Biochemist: What is the starting design, and how does it sit?

Structural biologist: It is an antibody Fv against 50S ribosomal protein L7 from the Terrabacteria group. Every structure and outcome here is computed, and none comes from an assay.

Biochemist: The target sequence is: MSKHVPERMCVACRRRRPKGELLRLLLTTAGVEIDPTGKKPGRGAYVCKDSPECWEEKKLRRFAKGQAKALSEALRAFFA

The starting Fv, numbered sequentially along each chain, is: VH: EVQLQQSGPVLVKPGASVKISCKASGYDFTDSYSHWVRQSNGKSLEWIGRIHTGSGITSYKHNFKDKASLTVDKSSSTAYMELHSLTSEDSAVYYCARGWTRYWGQGTTLTVSS VL: QAVVTQESALTTSPGETVTLTCRSSTGAVTSDDYPNWVQEKPDHLFTGLIAGTSYRYPGVPARFSGSLIGDKAALTITGAQTEDEAIYFCALQHNPLSVFGGGTKLTVL

Structural biologist: The light chain lies along the target's helix, around Ala70, Glu73, Ala74 and Arg76. Heavy-chain aromatics cover the target's Pro36, Ala77, Phe78 and Ala80, while heavy-chain Asp28 and Asp31 form salt bridges with its Lys49.

Biochemist: True or false: heavy-chain Tyr103 to Gln with light-chain Asn36 to Phe outperforms this baseline.

Structural biologist: False, it is predicted to underperform. Tyr103 in CDR-H3 rests on the target's Pro36, and Asn36 in CDR-L1 grazes its Ala77. The variant has no reliable pose; either lost ring packing or added bulk could be responsible.

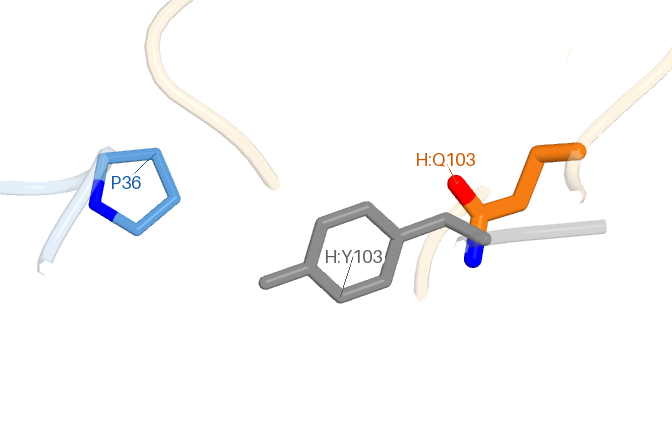
Heavy-chain Tyr103 to Gln near target Pro36, with the old side chain gray, the new one orange and target residues blue. Only one of the repeated predictions is pictured each time, with dashes for its possible hydrogen bonds; the text counts only contacts that most of the models share.

Biochemist: Light-chain Ala51 to Ile with Gly52 to Leu: gain, loss or neutral?

Structural biologist: A predicted loss. Framework Ala51 and CDR-L2 Gly52 skim the target's helix near Ala77. Larger side chains may not fit there, and the placement becomes uncertain.

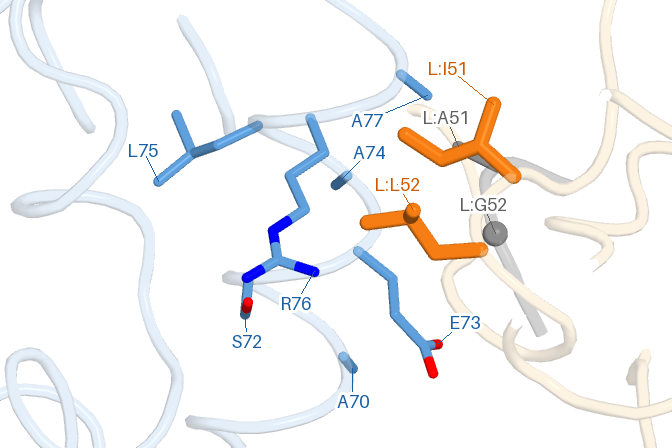
Light-chain Ala51 to Ile and Gly52 to Leu, overlaid on the earlier pose near target Glu73, Ala74 and Ala77.

Biochemist: Does heavy-chain Thr53 to Pro make it stick better?

Structural biologist: No, predicted binding stays roughly level. Neither residue makes steady target contact from this CDR-H2 position, although heavy-chain Asp31 gains packing on the target's Phe78.

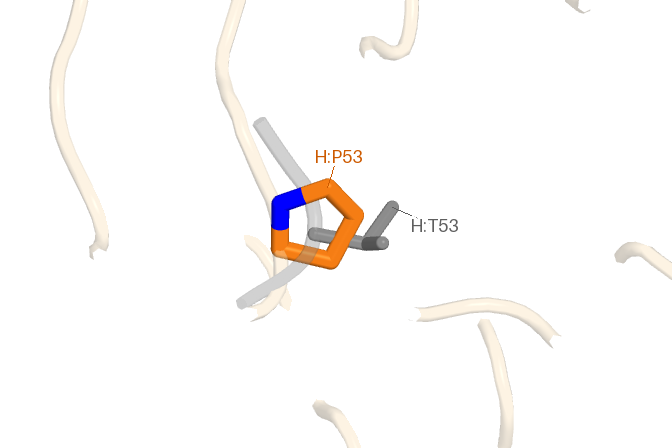
Heavy-chain Thr53 to Pro, with no target residue close enough to draw.

Biochemist: Is light-chain Asp33 to Asn with Gln93 to Arg likely to strengthen binding?

Structural biologist: Yes, likely, and this becomes the baseline. In CDR-L3, Gln93 only brushes the target's Ala80, whereas the longer Arg packs against it. Position 33 in CDR-L1 has no steady contact either way, but losing its charge could also matter.

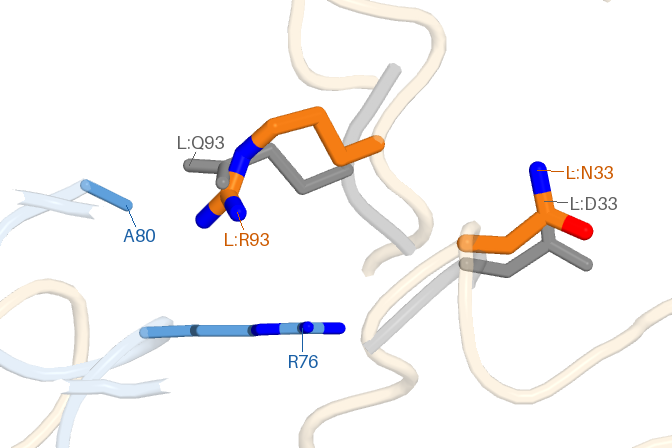
Light-chain Asp33 to Asn and Gln93 to Arg, with target Arg76 and Ala80.

Biochemist: Is light-chain Tyr55 to Asp bad news?

Structural biologist: Yes, predicted binding suffers badly. This CDR-L2 ring covers the target's Ala70 and Ala74, and no convincing pose remains with Asp. A short, charged side chain probably suits that nonpolar patch poorly.

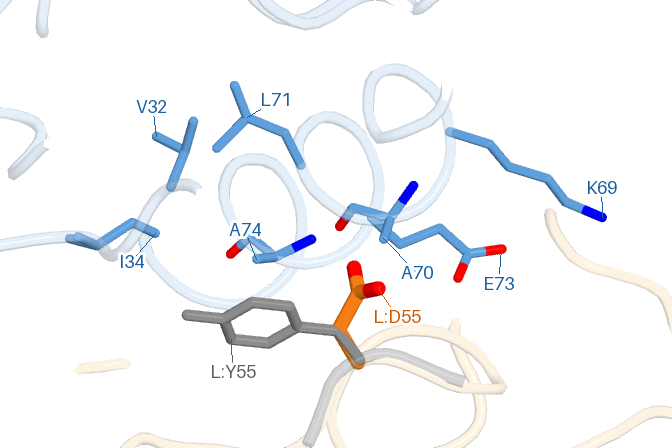
Light-chain Tyr55 to Asp, overlaid on the earlier pose near target Ala70 and Ala74.

Biochemist: Is heavy-chain Asp28 to Asn worth synthesizing for tighter binding?

Structural biologist: Probably not; predicted binding looks unchanged. In this baseline, Asp28 in CDR-H1 only grazes the target's Lys49, so its charge seems dispensable. Asn brushes Lys49 and Pro36, while heavy-chain Trp100 and Arg102 lose contacts with the target's Ala77 and Ile34, respectively.

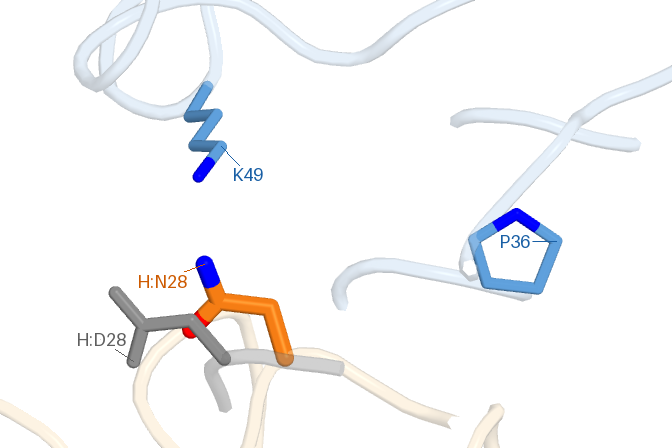
Heavy-chain Asp28 to Asn, with target Pro36 and Lys49.

Biochemist: True or false: heavy-chain Arg50 to Met with light-chain Tyr55 to Ile beats the baseline.

Structural biologist: False, it is predicted to fall far short, without a dependable pose. Arg50 in CDR-H2 lightly touches the target's Ala80. Ile is nonpolar but may not replace Tyr55's flat cover over the helix, though either edit could be responsible.

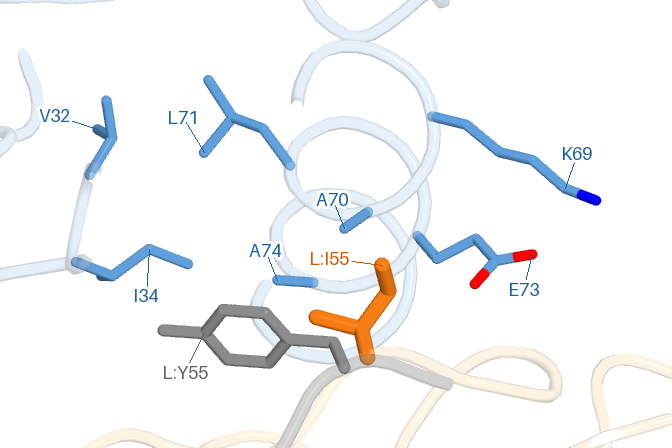
Light-chain Tyr55 to Ile, overlaid on the earlier pose near target Ala70 and Ala74.

Biochemist: How would you label heavy-chain Asp31 to Glu with Tyr103 to Arg?

Structural biologist: A large predicted loss. Asp31 in CDR-H1 lies against the target's Lys49, and Tyr103 against its Pro36. Glu keeps the charge but reaches farther, while Arg trades a ring for a positive charge. The pose becomes uncertain, and I can't separate their effects.

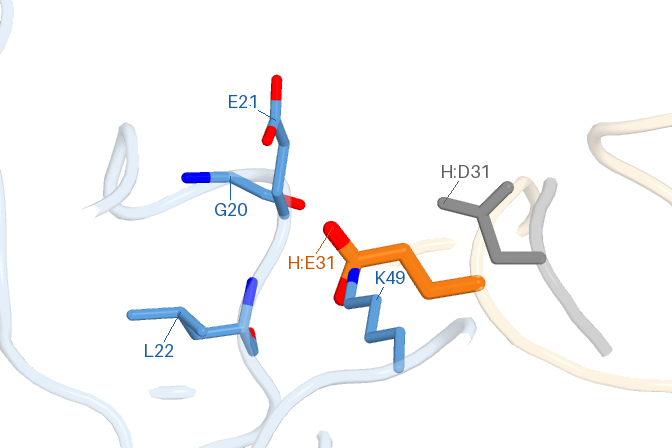
Heavy-chain Asp31 to Glu, overlaid on the earlier pose near target Lys49.

Biochemist: Does heavy-chain Trp100 to Val improve the grip?

Structural biologist: No, predicted binding is much worse. Trp100 in CDR-H3 presses on the target's Ala77, and with Val no clear pose emerges. The broad ring probably supplies surface that a small side chain cannot.

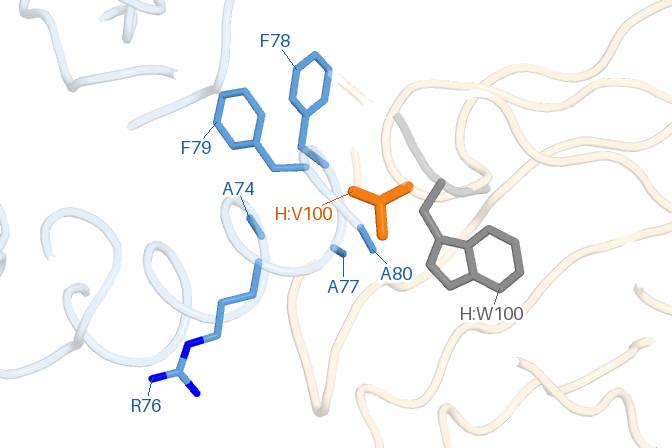
Heavy-chain Trp100 to Val, overlaid on the earlier pose near target Ala77, Phe78 and Ala80.

Biochemist: Is heavy-chain Ser32 to Ala likely to help?

Structural biologist: No, it is probably neutral. This CDR-H1 residue swaps a glancing contact with the target's Phe79 for one with Phe78, and light-chain Thr53 loses packing on its Glu73. The serine hydroxyl seems to add little.

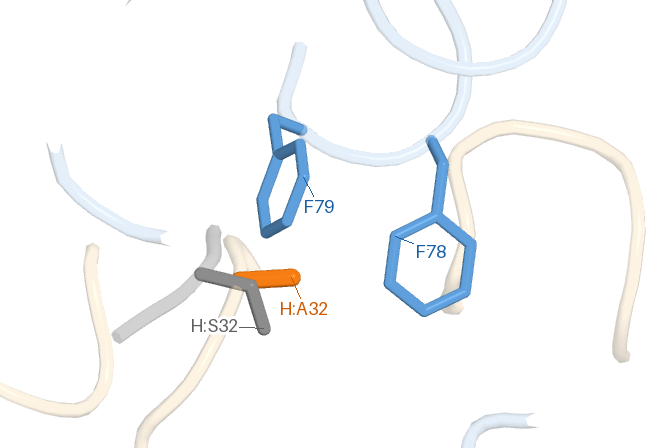
Heavy-chain Ser32 to Ala, with target Phe78 and Phe79.

Biochemist: Does heavy-chain Gly99 to Tyr with light-chain Gly52 to Val spell trouble?

Structural biologist: Yes, predicted binding drops sharply. Gly99 in CDR-H3 skims the target's Ala77 and Phe78, and Gly52 its Glu73. No settled pose remains, perhaps because one or both sites lack room for a side chain.

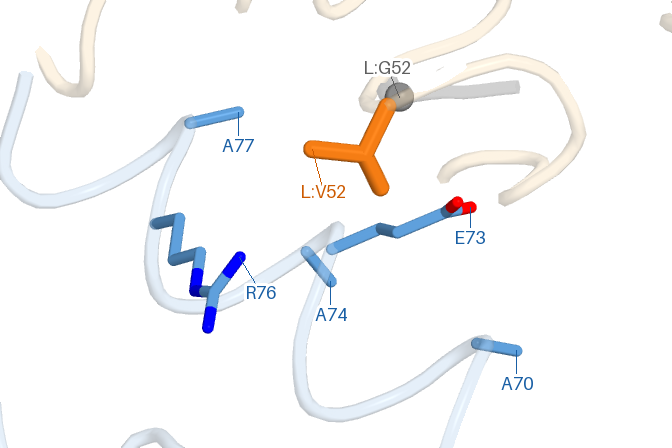
Light-chain Gly52 to Val, overlaid on the earlier pose near target Glu73, Ala74 and Ala77.

Biochemist: Is heavy-chain Arg50 to Pro worth making?

Structural biologist: No, it probably binds far worse, with no trustworthy pose. Arg50's faint contact with the target's Ala80 hardly explains that. Proline may distort the backbone, or the arginine may support neighbouring loops.

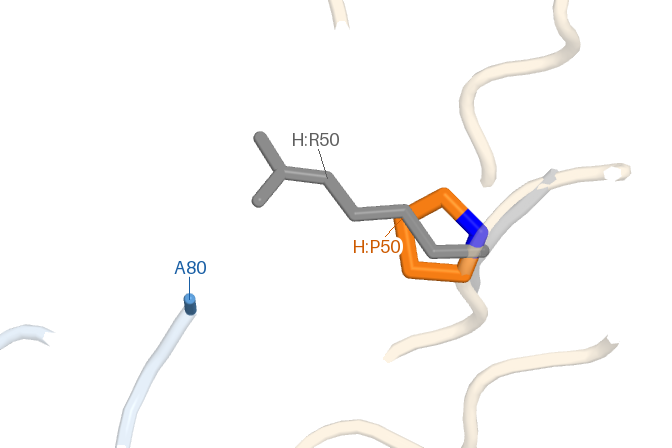
Heavy-chain Arg50 to Pro, overlaid on the earlier pose near target Ala80.

Biochemist: True or false: heavy-chain Arg50 to Pro does better than the baseline when paired with Tyr103 to Glu.

Structural biologist: False, it is predicted to do far worse, again without a firm pose. Glu removes the ring resting on the target's Pro36, but the proline edit is so damaging alone that this says little about Glu.

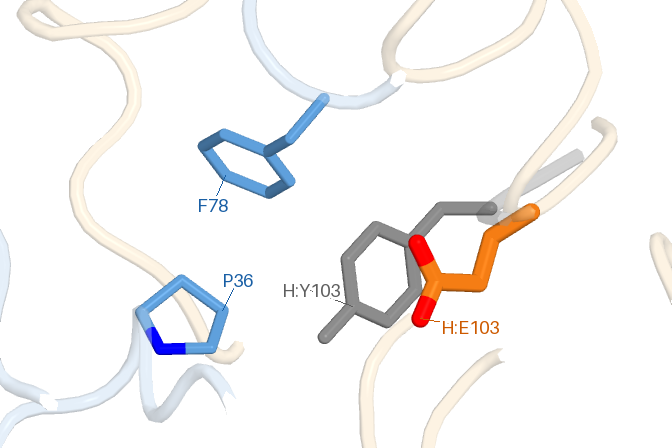
Heavy-chain Tyr103 to Glu, overlaid on the earlier pose near target Pro36 and Phe78.

Biochemist: Gain, loss or neutral for light-chain Arg93 to Leu with His94 to Phe?

Structural biologist: A predicted gain, and the new baseline. Leu packs on the target's Ala80 as Arg does, suggesting that this contact needs no charge. Neither His nor Phe at neighbouring 94 steadily touches the target. Heavy-chain Ser32 gains packing on its Phe79, and light-chain Thr53 loses packing on its Glu73. Neither edit can take sole credit.

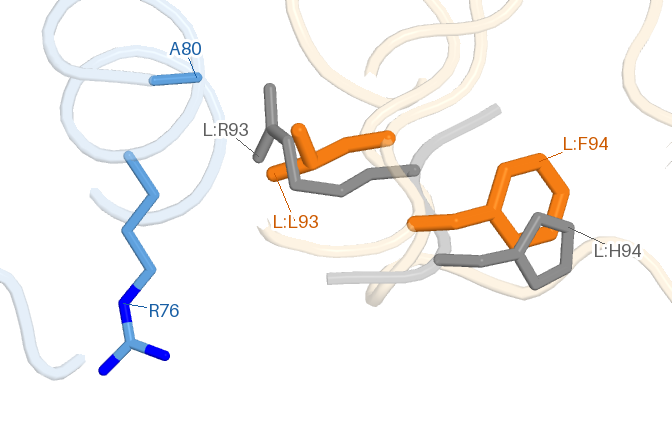
Light-chain Arg93 to Leu and His94 to Phe, with target Arg76 and Ala80.

Biochemist: Does heavy-chain Trp100 to Gly tighten binding?

Structural biologist: No, it weakens predicted binding. Trp100 now covers the target's Ala77 and Ala80, whereas Gly merely grazes Ala77 and Phe78. As with Val, the missing ring is the likely cause.

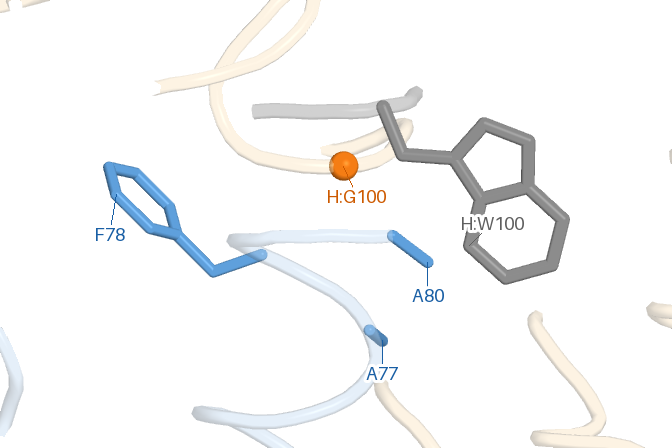
Heavy-chain Trp100 to Gly, with target Ala77, Phe78 and Ala80.

Biochemist: Is heavy-chain Tyr103 to Thr with light-chain Ala51 to Ser likely to strengthen it?

Structural biologist: No, it probably weakens it greatly, leaving the pose unresolved. Thr offers less surface to the target's Pro36, and Ser puts a hydroxyl where Ala51 brushes its nonpolar Ala74 and Ala77. Either could be costly.

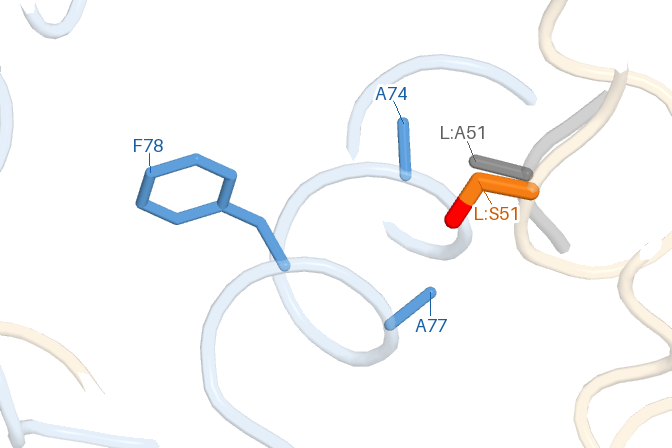
Light-chain Ala51 to Ser, overlaid on the earlier pose near target Ala74, Ala77 and Phe78.

Biochemist: Is heavy-chain Arg102 to Lys with Tyr103 to Phe bad news?

Structural biologist: Yes, predicted binding suffers heavily, and the pose is uncertain. Arg102 in CDR-H3 hydrogen-bonds to the target's Ile34 backbone and packs on its Phe78, despite the like charge of its Lys40 nearby. Lys keeps the charge and Phe keeps a ring for Pro36, so arginine's flat tip or tyrosine's hydroxyl may matter.

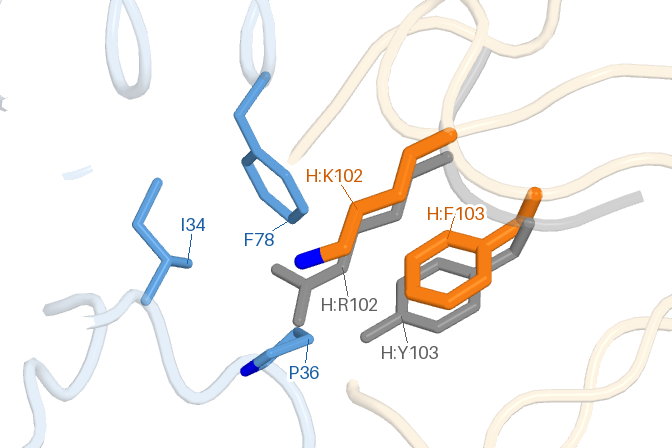
Heavy-chain Arg102 to Lys and Tyr103 to Phe, with target Ile34, Pro36 and Phe78.

Biochemist: Is light-chain Tyr34 to Leu worth synthesizing?

Structural biologist: Yes, predicted binding improves greatly, making this the baseline. Tyr34 in CDR-L1 packs on the target's Glu73 and Arg76 and hydrogen-bonds to Arg76. Leu gives up that bond, keeps the packing and adds Ala77, perhaps letting the helix settle more snugly.

Light-chain Ser31 gains a backbone hydrogen bond with the target's Arg76, light-chain Ser54 packs on its Ala70, and heavy-chain Asp31 regains the salt bridge to its Lys49. Heavy-chain Arg102 and light-chain Tyr55 lose hydrogen bonds to the target's backbone at Ile34 and Val32, respectively, so those seem dispensable.

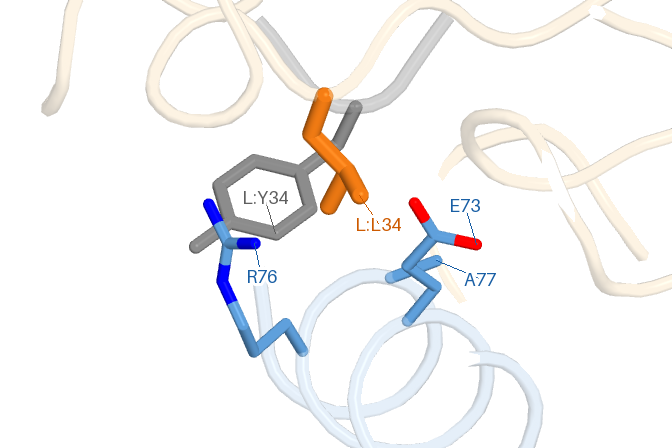
Light-chain Tyr34 to Leu, with target Glu73, Arg76 and Ala77.

Biochemist: Which design is best overall?

Structural biologist: That one, with a confidently modelled interface and far better predicted binding than the start. It carries light-chain Asp33 to Asn, Tyr34 to Leu, Gln93 to Leu and His94 to Phe.

Its sequence is: VH: EVQLQQSGPVLVKPGASVKISCKASGYDFTDSYSHWVRQSNGKSLEWIGRIHTGSGITSYKHNFKDKASLTVDKSSSTAYMELHSLTSEDSAVYYCARGWTRYWGQGTTLTVSS VL: QAVVTQESALTTSPGETVTLTCRSSTGAVTSDNLPNWVQEKPDHLFTGLIAGTSYRYPGVPARFSGSLIGDKAALTITGAQTEDEAIYFCALLFNPLSVFGGGTKLTVL

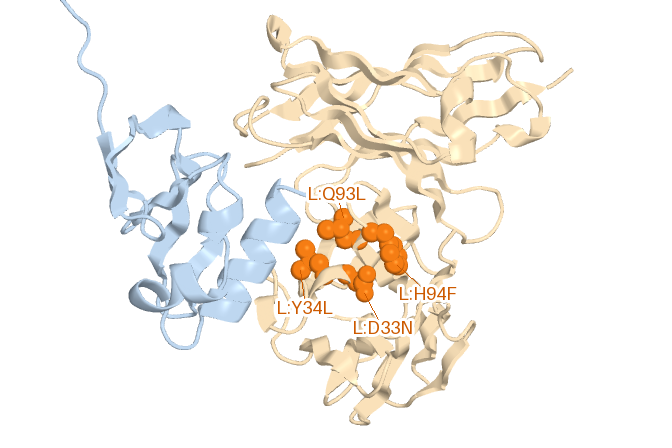
The final complex, with the target pale blue, the binder pale orange and side chains that differ from the start as orange spheres.

Biochemist: So what does this target want from a binder?

Structural biologist: The predictions favor nonpolar cover for its alanines: broad rings at heavy-chain Trp100 and light-chain Tyr55, compact Leu at light-chain 34 and, less certainly, Leu at 93. Heavy-chain Tyr27 and Tyr103 cover the target's Pro36, and heavy-chain Tyr33 and His35 meet its Ala80. Polar contacts complete the fit, with heavy-chain Asp31 pairing with the target's Lys49 and light-chain Thr53 hydrogen-bonding to its Lys69 and Glu73.

They disfavor shrinking heavy-chain Trp100, Asp at light-chain 55 and Pro at heavy-chain 50. On the weaker evidence of paired edits, they also favor keeping heavy-chain Arg102 and Tyr103, and avoiding bulk at light-chain Ala51 and Gly52 and heavy-chain Gly99.